The target is the bacterial endoribonuclease YoeB: MRLVFEDQGWEDYTSWLKNDRKMLARINRLIEDVKRDPFTGIGKPEPLKYHLPGVWSRRIDDEHRLVYLVTDKEVVILAARYHY

The starting binder was a nanobody (VHH): EVQLVESGGGLVQPGGSLRLSCAASGFTFRSYFMSWVRQAPGKGLEWVATIYMDGSVQYYVDSVKGRFTISRDNAKKSLYLQMNSLRAEDTAVYYCARLGINISSDGVEAYIDHRGQGTLVTVSS

Computed backbone of the complex, before any changes:
């Protein structure tokens, strides 16, 4: 599967570069596991509560989530930190 | 700076058709799930249809399936709703809505983060 970052996902991902390499390593591990199997694995994969078919989340930690869209060809990273 | 401007509403007889348009600006349109929502007189907001960022998936409330078609043109930053076989119960103000994703310790959910001022559709004999 191809890995794609949408604008918010890329902004979130790069936001960790300066002072939180542990968080970035965790996110990278999550992304690798999503590419292996989008629906099972580490971080408690869950579909979104509002029924957006194909959109899933995994826990980065208690506060932050990796949010991604699964298509036939791609995993699209939509977010990679807390947003309310 | 985010703007959503709906148009195409009007008065139509039952069984008629209308096409709603929404012009988007001030954000990267292709990066967002988009929806049409509506509010009938004296009622709350109702989700009508959602379309995914590349237009590949559409979702509709049961009451409009087979009659309404949501579409988008990312090059023109525009969202559309083709409404056919209109019924009196379709009378409402229709809003173009940008969906955000709320991420909290309680979970992840979609919500309306911006909507336009709406366009009135009246279906009446």
């Amino acid at each position: 599967m191809r890995l794609v970052f949408e604008d918010q996902g890329w902004e979130d991902y790069t936001s960790w570069l300066k002072n939180d390499r542990k968080m970035l390593a965790r996110i990278n591990r999550l992304i690798e596991d999503v590419k292996r199997d989008p629906f099972t694995g580490i971080g408690k994969p869950e579909p979104l509560k509002y029924h957006l078919p194909g959109v899933w989340s995994r826990r980065i930690d208690d506060e932050h989530r990796l949010v991604y869209l699964v298509t036939d060809k791609e995993v699209v990273i939509l977010a990679a930190r807390y947003h309310y | 700076e985010v703007q959503l401007v709906e148009s195409g509403g009007g008065l139509v007889q039952p069984g008629g058709s209308l096409r709603l348009s929404c012009a988007a600006s001030g954000f990267t349109f292709r990066s967002y799930f988009m929806s049409w929502v509506r509010q009938a007189p004296g009622k709350g907001l109702e989700w009508v249809a959602t379309i995914y960022m590349d237009g590949s998936v559409q979702y509709y409330v049961d009451s409009v399936k087979g009659r309404f078609t949501i579409s988008r043109d990312n090059a023109k930053k525009s969202l559309y709703l083709q409404m056919n076989s209109l019924r009196a119960e379709d009378t409402a103000v229709y809003y173009c809505a940008r969906l955000g994703i709320n991420i909290s310790s309680d979970g992840v959910e979609a919500y309306i983060d911006h909507r336009g001022q709406g366009t009135l559709v009246t279906v009446s004999s």

The site spanned a hydrophobic patch on YoeB (L48, L52, V55, V67, L69, L78), bordered by E6, R65 and the C-terminal residues Y82, H83 and Y84. The nanobody's CDR1 and CDR2 lay around target E6, L52 and L78, while CDR3 reached from L48 to the C-terminus. Numbering is sequential along each chain and follows no antibody scheme.

All structures and binding outcomes here were computed, and none was measured. Each design was built on the best so far, the incumbent, and compared with it.

## Design 1: I101P/N102Y

In CDR3, binder I101 lay against target L48 and V67, and binder N102 against target Y84. With I101P/N102Y the design ranked lower, and the start remained the incumbent. No reliable pose emerged, though proline may have distorted the loop by restricting its backbone.

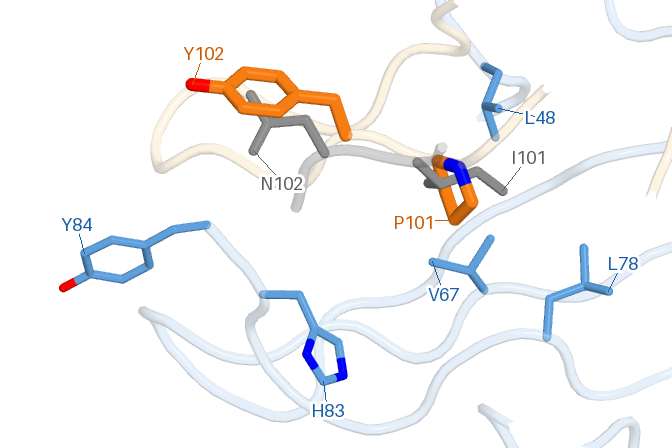
I101P/N102Y, with old side chains in gray, new ones in orange, and target L48, V67 and Y84 in blue. Throughout, dashed lines are the polar contacts of just the one model drawn; the text counts only contacts that most of the models share.

## Design 2: Q58I/I101L

Q58I changed a CDR2 residue with no lasting target contact, and I101L reshaped the side chain beside target L48 and V67. This was a far better predicted binder and became the incumbent.

Binder I58 packed against target L52, while L101 lightly touched target L48, L52, V67, L78 and H83. Binder S31 and Y52 gained hydrogen bonds to target D7 and E6 respectively, and framework W47 met target H51, although contacts with target V55 and S57 and a hydrogen bond to K49 were lost. The interface may have settled into a better fit, but neither substitution can be credited alone.

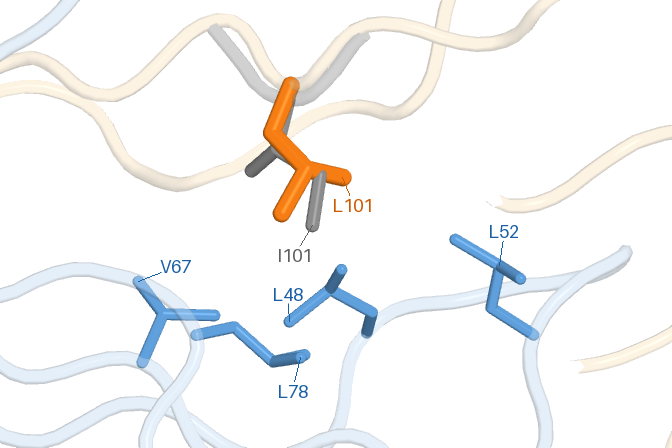
I101L among target L48, L52, V67 and L78.

## Design 3: N102E/S104Y/G107Q

In CDR3, N102 and S104 rested on target Y84, the S104 backbone hydrogen-bonded to target R65, and G107 grazed target E46 and R65. N102E/S104Y/G107Q was predicted to be harmful.

Binder Y104 still met target Y84 but lacked the backbone bond, while E102 and Q107 only brushed target H83 and R65 respectively. Binder S31 and Y52 also lost their new hydrogen bonds. These losses probably outweighed added packing on target V55 and E63.

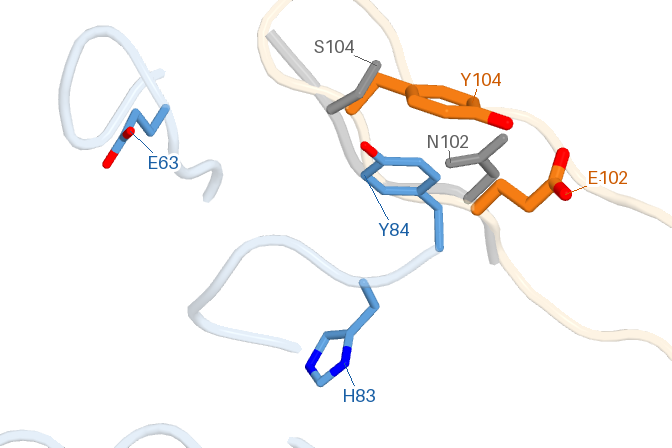
S104Y and N102E with target E63, H83 and Y84.

## Design 4: T50Y/L101D

T50Y enlarged a CDR2 residue that skimmed target H51 and L52, and L101D put a carboxylate where leucine had touched the hydrophobic patch. By the model, the design was much less likely to bind. It could not be placed with confidence, but burying a charge and crowding in a ring are both plausible causes.

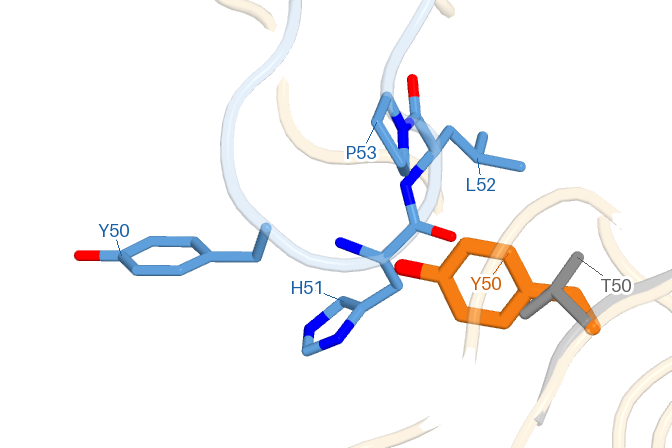
T50Y, laid onto the earlier design's pose, with target Y50, H51, L52 and P53.

## Design 5: I58L/I103D

Binder I58 touched target L52. In CDR3, I103 sat among target R65, V67, Y82 and H83, with a main-chain hydrogen bond to the H83 backbone. I58L/I103D ranked far lower and gave no dependable pose. Aspartate is the likelier culprit, since it offers little nonpolar surface to valine and tyrosine, even with an arginine nearby.

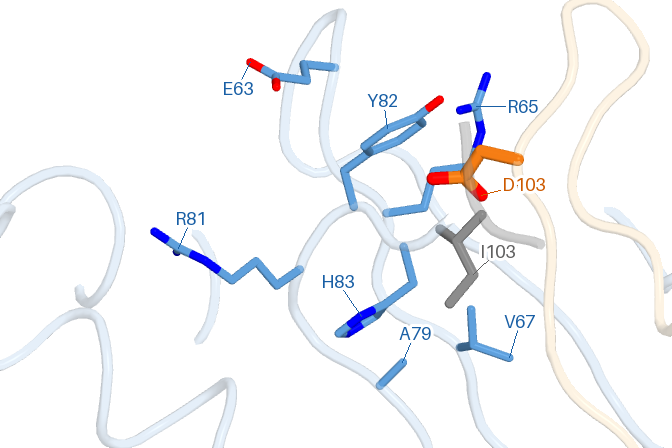
I103D with target R65, V67, Y82 and H83.

## Design 6: M53Q/N102T/V108D

M53 in CDR2 made glancing contact with target E6 and L78. In CDR3, N102 met target Y84, and V108 covered target L48 and V67. M53Q/N102T/V108D was expected to reduce affinity sharply. The pose was uncertain, but an aspartate facing those aliphatic residues would presumably shed water at a high cost.

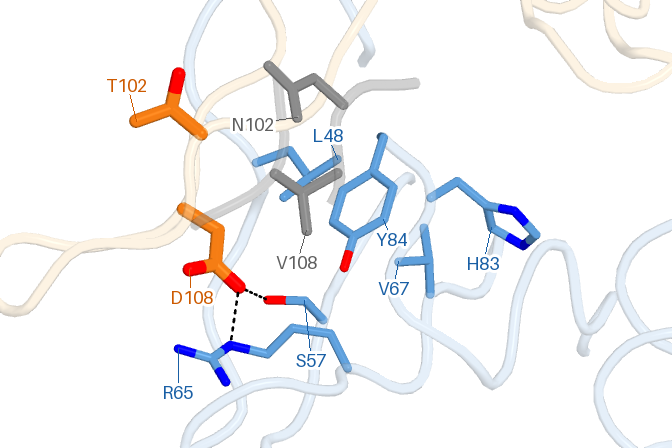
V108D and N102T with target L48, V67 and Y84.

## Design 7: Y59N/V108A

Y59N removed a CDR2 ring from target H51 and P53, and V108A trimmed the side chain over target L48 and V67. The pair was predicted to be harmless but no improvement, so design 2 remained the incumbent.

Binder N59 still touched target P53, and A108 kept target L48 while pairing its backbone with that of K49. Binder Y52 shifted from target E6 and V76 toward L52 and the P53 backbone, and binder I58 lost its contact. The new backbone bonds may have offset the reduced packing.

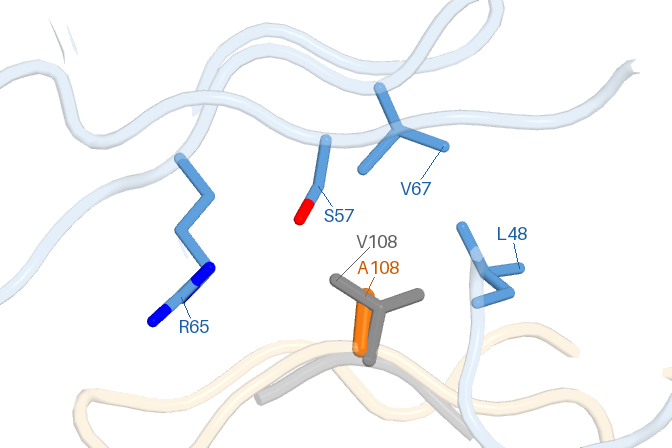
V108A with target L48, S57, R65 and V67.

## Design 8: L101P/I103V

Binder L101 lay loosely on the hydrophobic patch, and I103 filled the pocket formed by target R65, V67, Y82 and H83. L101P/I103V made a much poorer predicted binder, with no trustworthy pose. Proline may again have strained CDR3, so the cost of the shorter valine cannot be separated out.

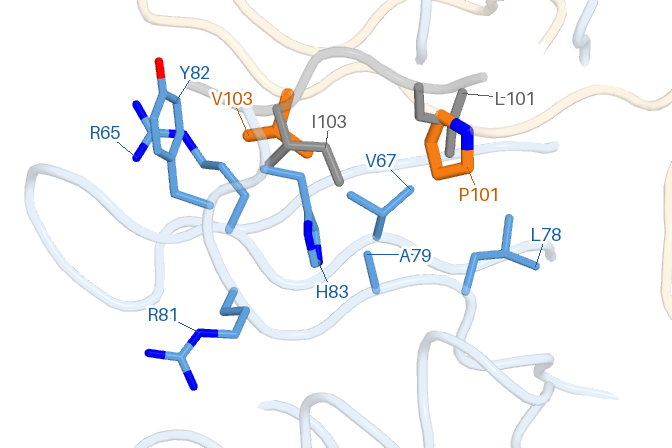
I103V and L101P with target V67, L78, Y82 and H83.

## Design 9: V57T/I58K/L99V

In CDR2, V57 had no stable target contact and I58 lay on target L52, which L99 in CDR3 also just reached. V57T/I58K/L99V ranked far higher and became the incumbent.

Neither T57 nor K58 engaged the target steadily, and V99 still only grazed it. Binder F33 regained target V55, and binder Y52 traded target E6 and V76 for packing on L52 and a hydrogen bond to the P53 backbone. Binder Y59 lost target H51. The substituted residues' contacts do not explain the gain, which may be indirect.

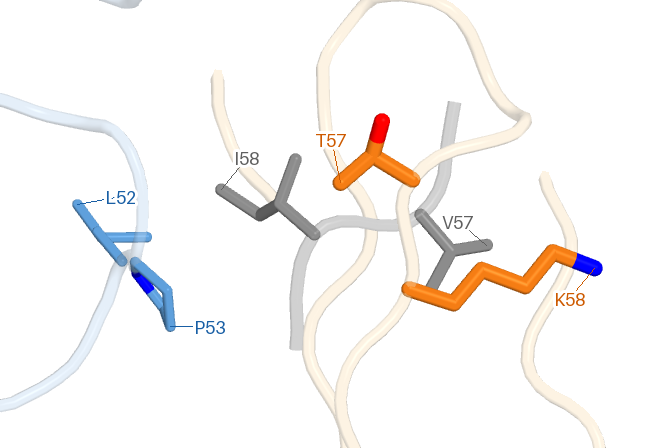
I58K and V57T with target L52 and P53.

## Design 10: Y52W/S104M

Binder Y52 in CDR2 sat against target L52, P53 and L69 and bonded to the P53 backbone, while binder S104 engaged target R65 and Y84. Y52W/S104M was predicted to be very harmful.

Tryptophan kept the packing but lost the hydrogen bond. Binder M104 retained serine's contacts and reached target Y82, which binder I103 no longer touched. The missing hydroxyl or the disturbed isoleucine packing could be responsible.

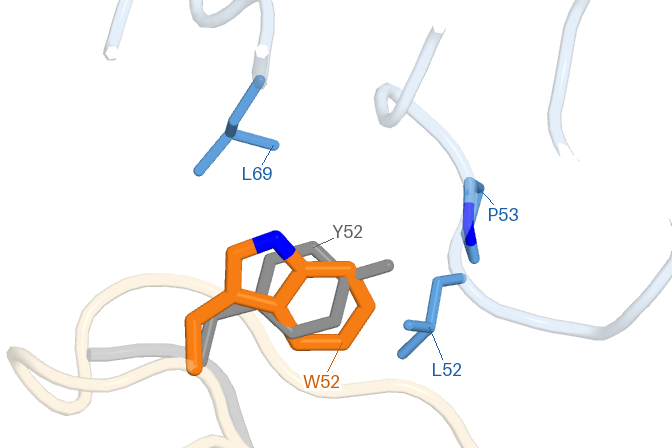
Y52W beside target L52, P53 and L69.

## Design 11: I103N/A110F

I103N put an amide in the pocket by target V67 and Y82, and A110F enlarged a CDR3 residue resting on target L52. The model made this design far less likely to bind and left its pose unresolved. Asparagine probably suited the pocket poorly, and phenylalanine may have lacked room.

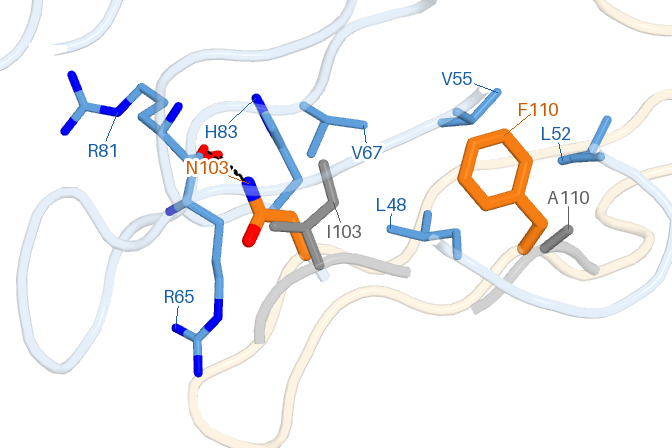
I103N/A110F with target L48, L52, V67 and H83.

## Design 12: I103M/S105N

Binder I103 occupied its pocket, and farther along CDR3 the S105 backbone hydrogen-bonded to target R59 and R65. I103M/S105N was expected to reduce affinity greatly.

Methionine touched target R65, R81 and Y82 but lost V67 and H83, including the backbone bond. Binder N105 kept only the bond to target R59. This suggests that the pocket selects for shape as well as hydrophobicity, though either substitution could have contributed.

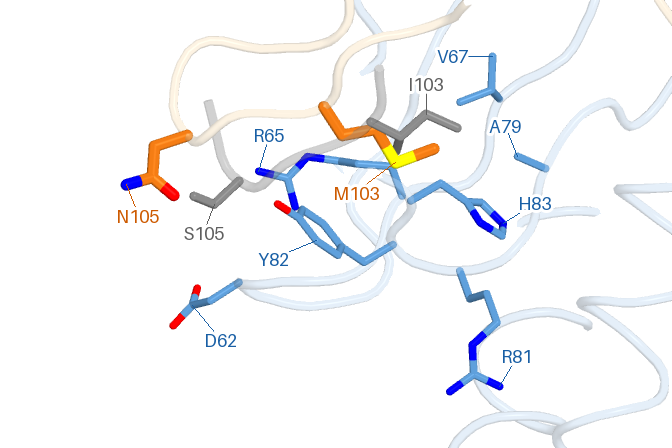
I103M/S105N with target R65, V67, R81 and Y82.

## Design 13: N102W/I103D

N102W/I103D replaced the asparagine on target Y84 and the neighboring isoleucine in the pocket. The result ranked far below the incumbent.

Binder W102 stayed on target Y84. D103 bonded to the target H83 backbone and touched Y82, but no longer packed on R65 or V67, and binder S105 lost its bonds to the target arginines. Backbone pairing apparently could not make up for these losses.

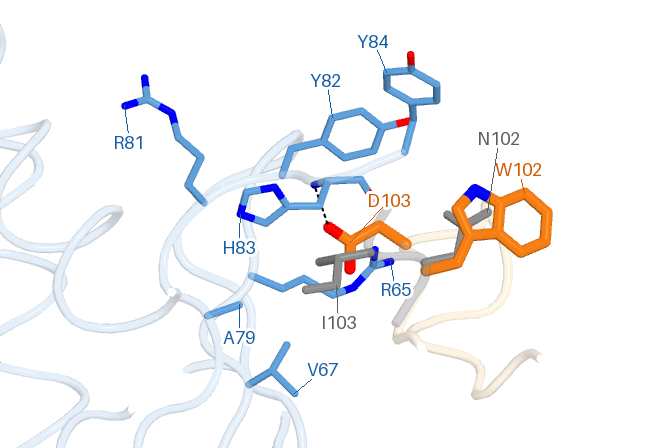
I103D and N102W with target R65, V67, Y82, H83 and Y84.

## Design 14: S31L/L101H/N102L

S31 in CDR1 hydrogen-bonded to target E6 and D7, while binder L101 and N102 lay on target L78 and Y84 respectively. S31L/L101H/N102L gave a far poorer predicted binder that could not be reliably positioned. Leucine's side chain cannot hydrogen-bond to carboxylates, and histidine may be too polar for the patch.

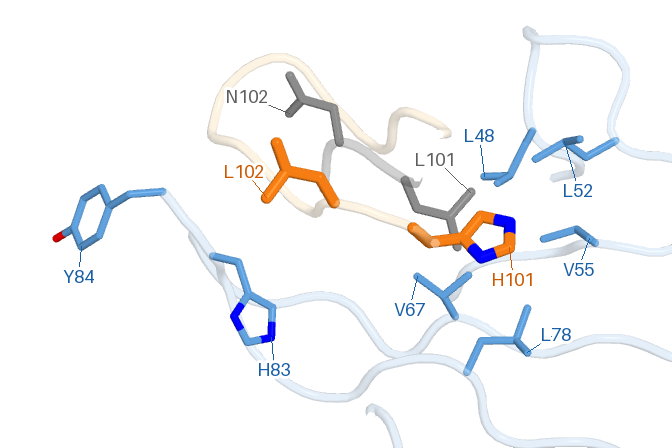
L101H and N102L with target L48, V67, L78 and Y84.

## Design 15: L101M/I103Q

L101M lengthened the side chain on target L78, and I103Q made the pocket's occupant polar. Together they were predicted to be strongly harmful.

Methionine packed broadly, on target L48, L52, V67 and L78. Glutamine kept target Y82 and bonded to the R81 backbone, but gave up R65, V67 and H83. The loss in the pocket likely outweighed any benefit from methionine.

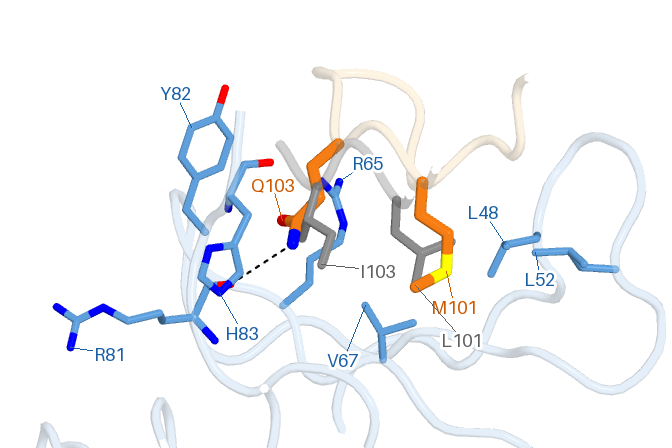
I103Q and L101M with target L48, L52, V67, R81 and Y82.

## Design 16: N102Y/S105L/V108H

Within CDR3, N102 touched target Y84, the S105 backbone held target R59 and R65, and V108 lay over target L48 and V67. N102Y/S105L/V108H ranked much lower. Without a credible pose the cause is unclear, although the larger side chains may have crowded the loop.

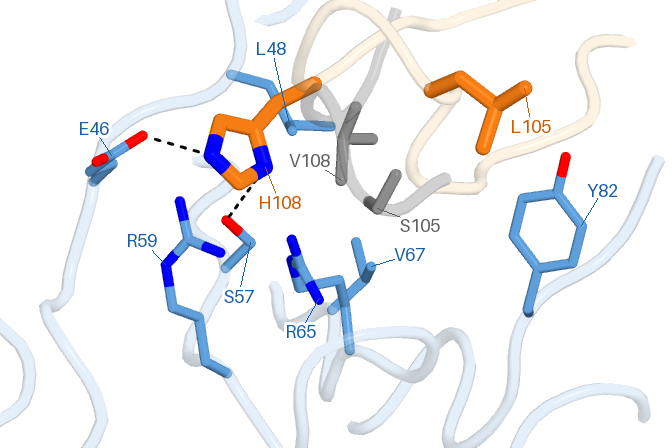
V108H and S105L with target L48, R59, R65 and V67.

## The overall best

Design 9 was the best predicted binder and ranked far above the start, from which it differed by V57T/Q58K/L99V/I101L. Its interface was modelled with confidence.

Its sequence was: EVQLVESGGGLVQPGGSLRLSCAASGFTFRSYFMSWVRQAPGKGLEWVATIYMDGSTKYYVDSVKGRFTISRDNAKKSLYLQMNSLRAEDTAVYYCARVGLNISSDGVEAYIDHRGQGTLVTVSS

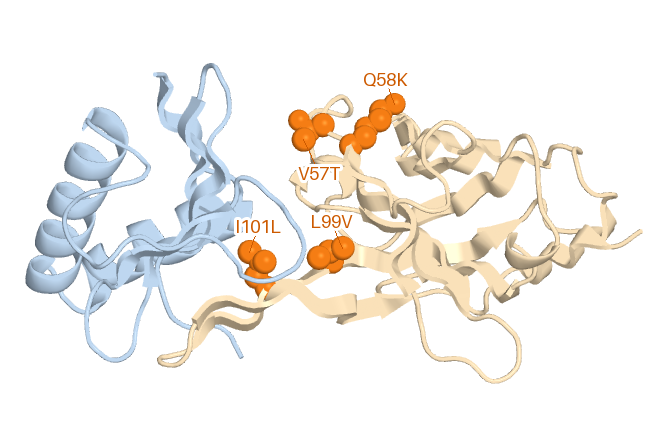
The final complex, with YoeB in pale blue, the nanobody in pale orange and side chains that differ from the start as orange spheres.

## What YoeB wants from a binder

The predictions favor a CDR3 that lays aliphatic side chains on the hydrophobic patch and offers its backbone to target H83, R59 and R65. Isoleucine at binder position 103 appears central, since every replacement ranked far lower, although each came with another substitution. Leucine suited binder position 101, and small nonpolar residues suited 108 and 110. The favored loop also kept N102, S104 and S105.

Elsewhere, the best model has binder S31 bonding to target E6 and D7, binder F33 covering the patch, and binder Y52 supplying both a ring and a hydrogen bond at target P53. Binder positions 57 and 58 accepted polar residues without needing to touch the target.

As far as combined substitutions can show, the predictions argue against proline at binder position 101, polar or charged side chains at 101, 103 and 108, and added bulk at 50, 52 and 110.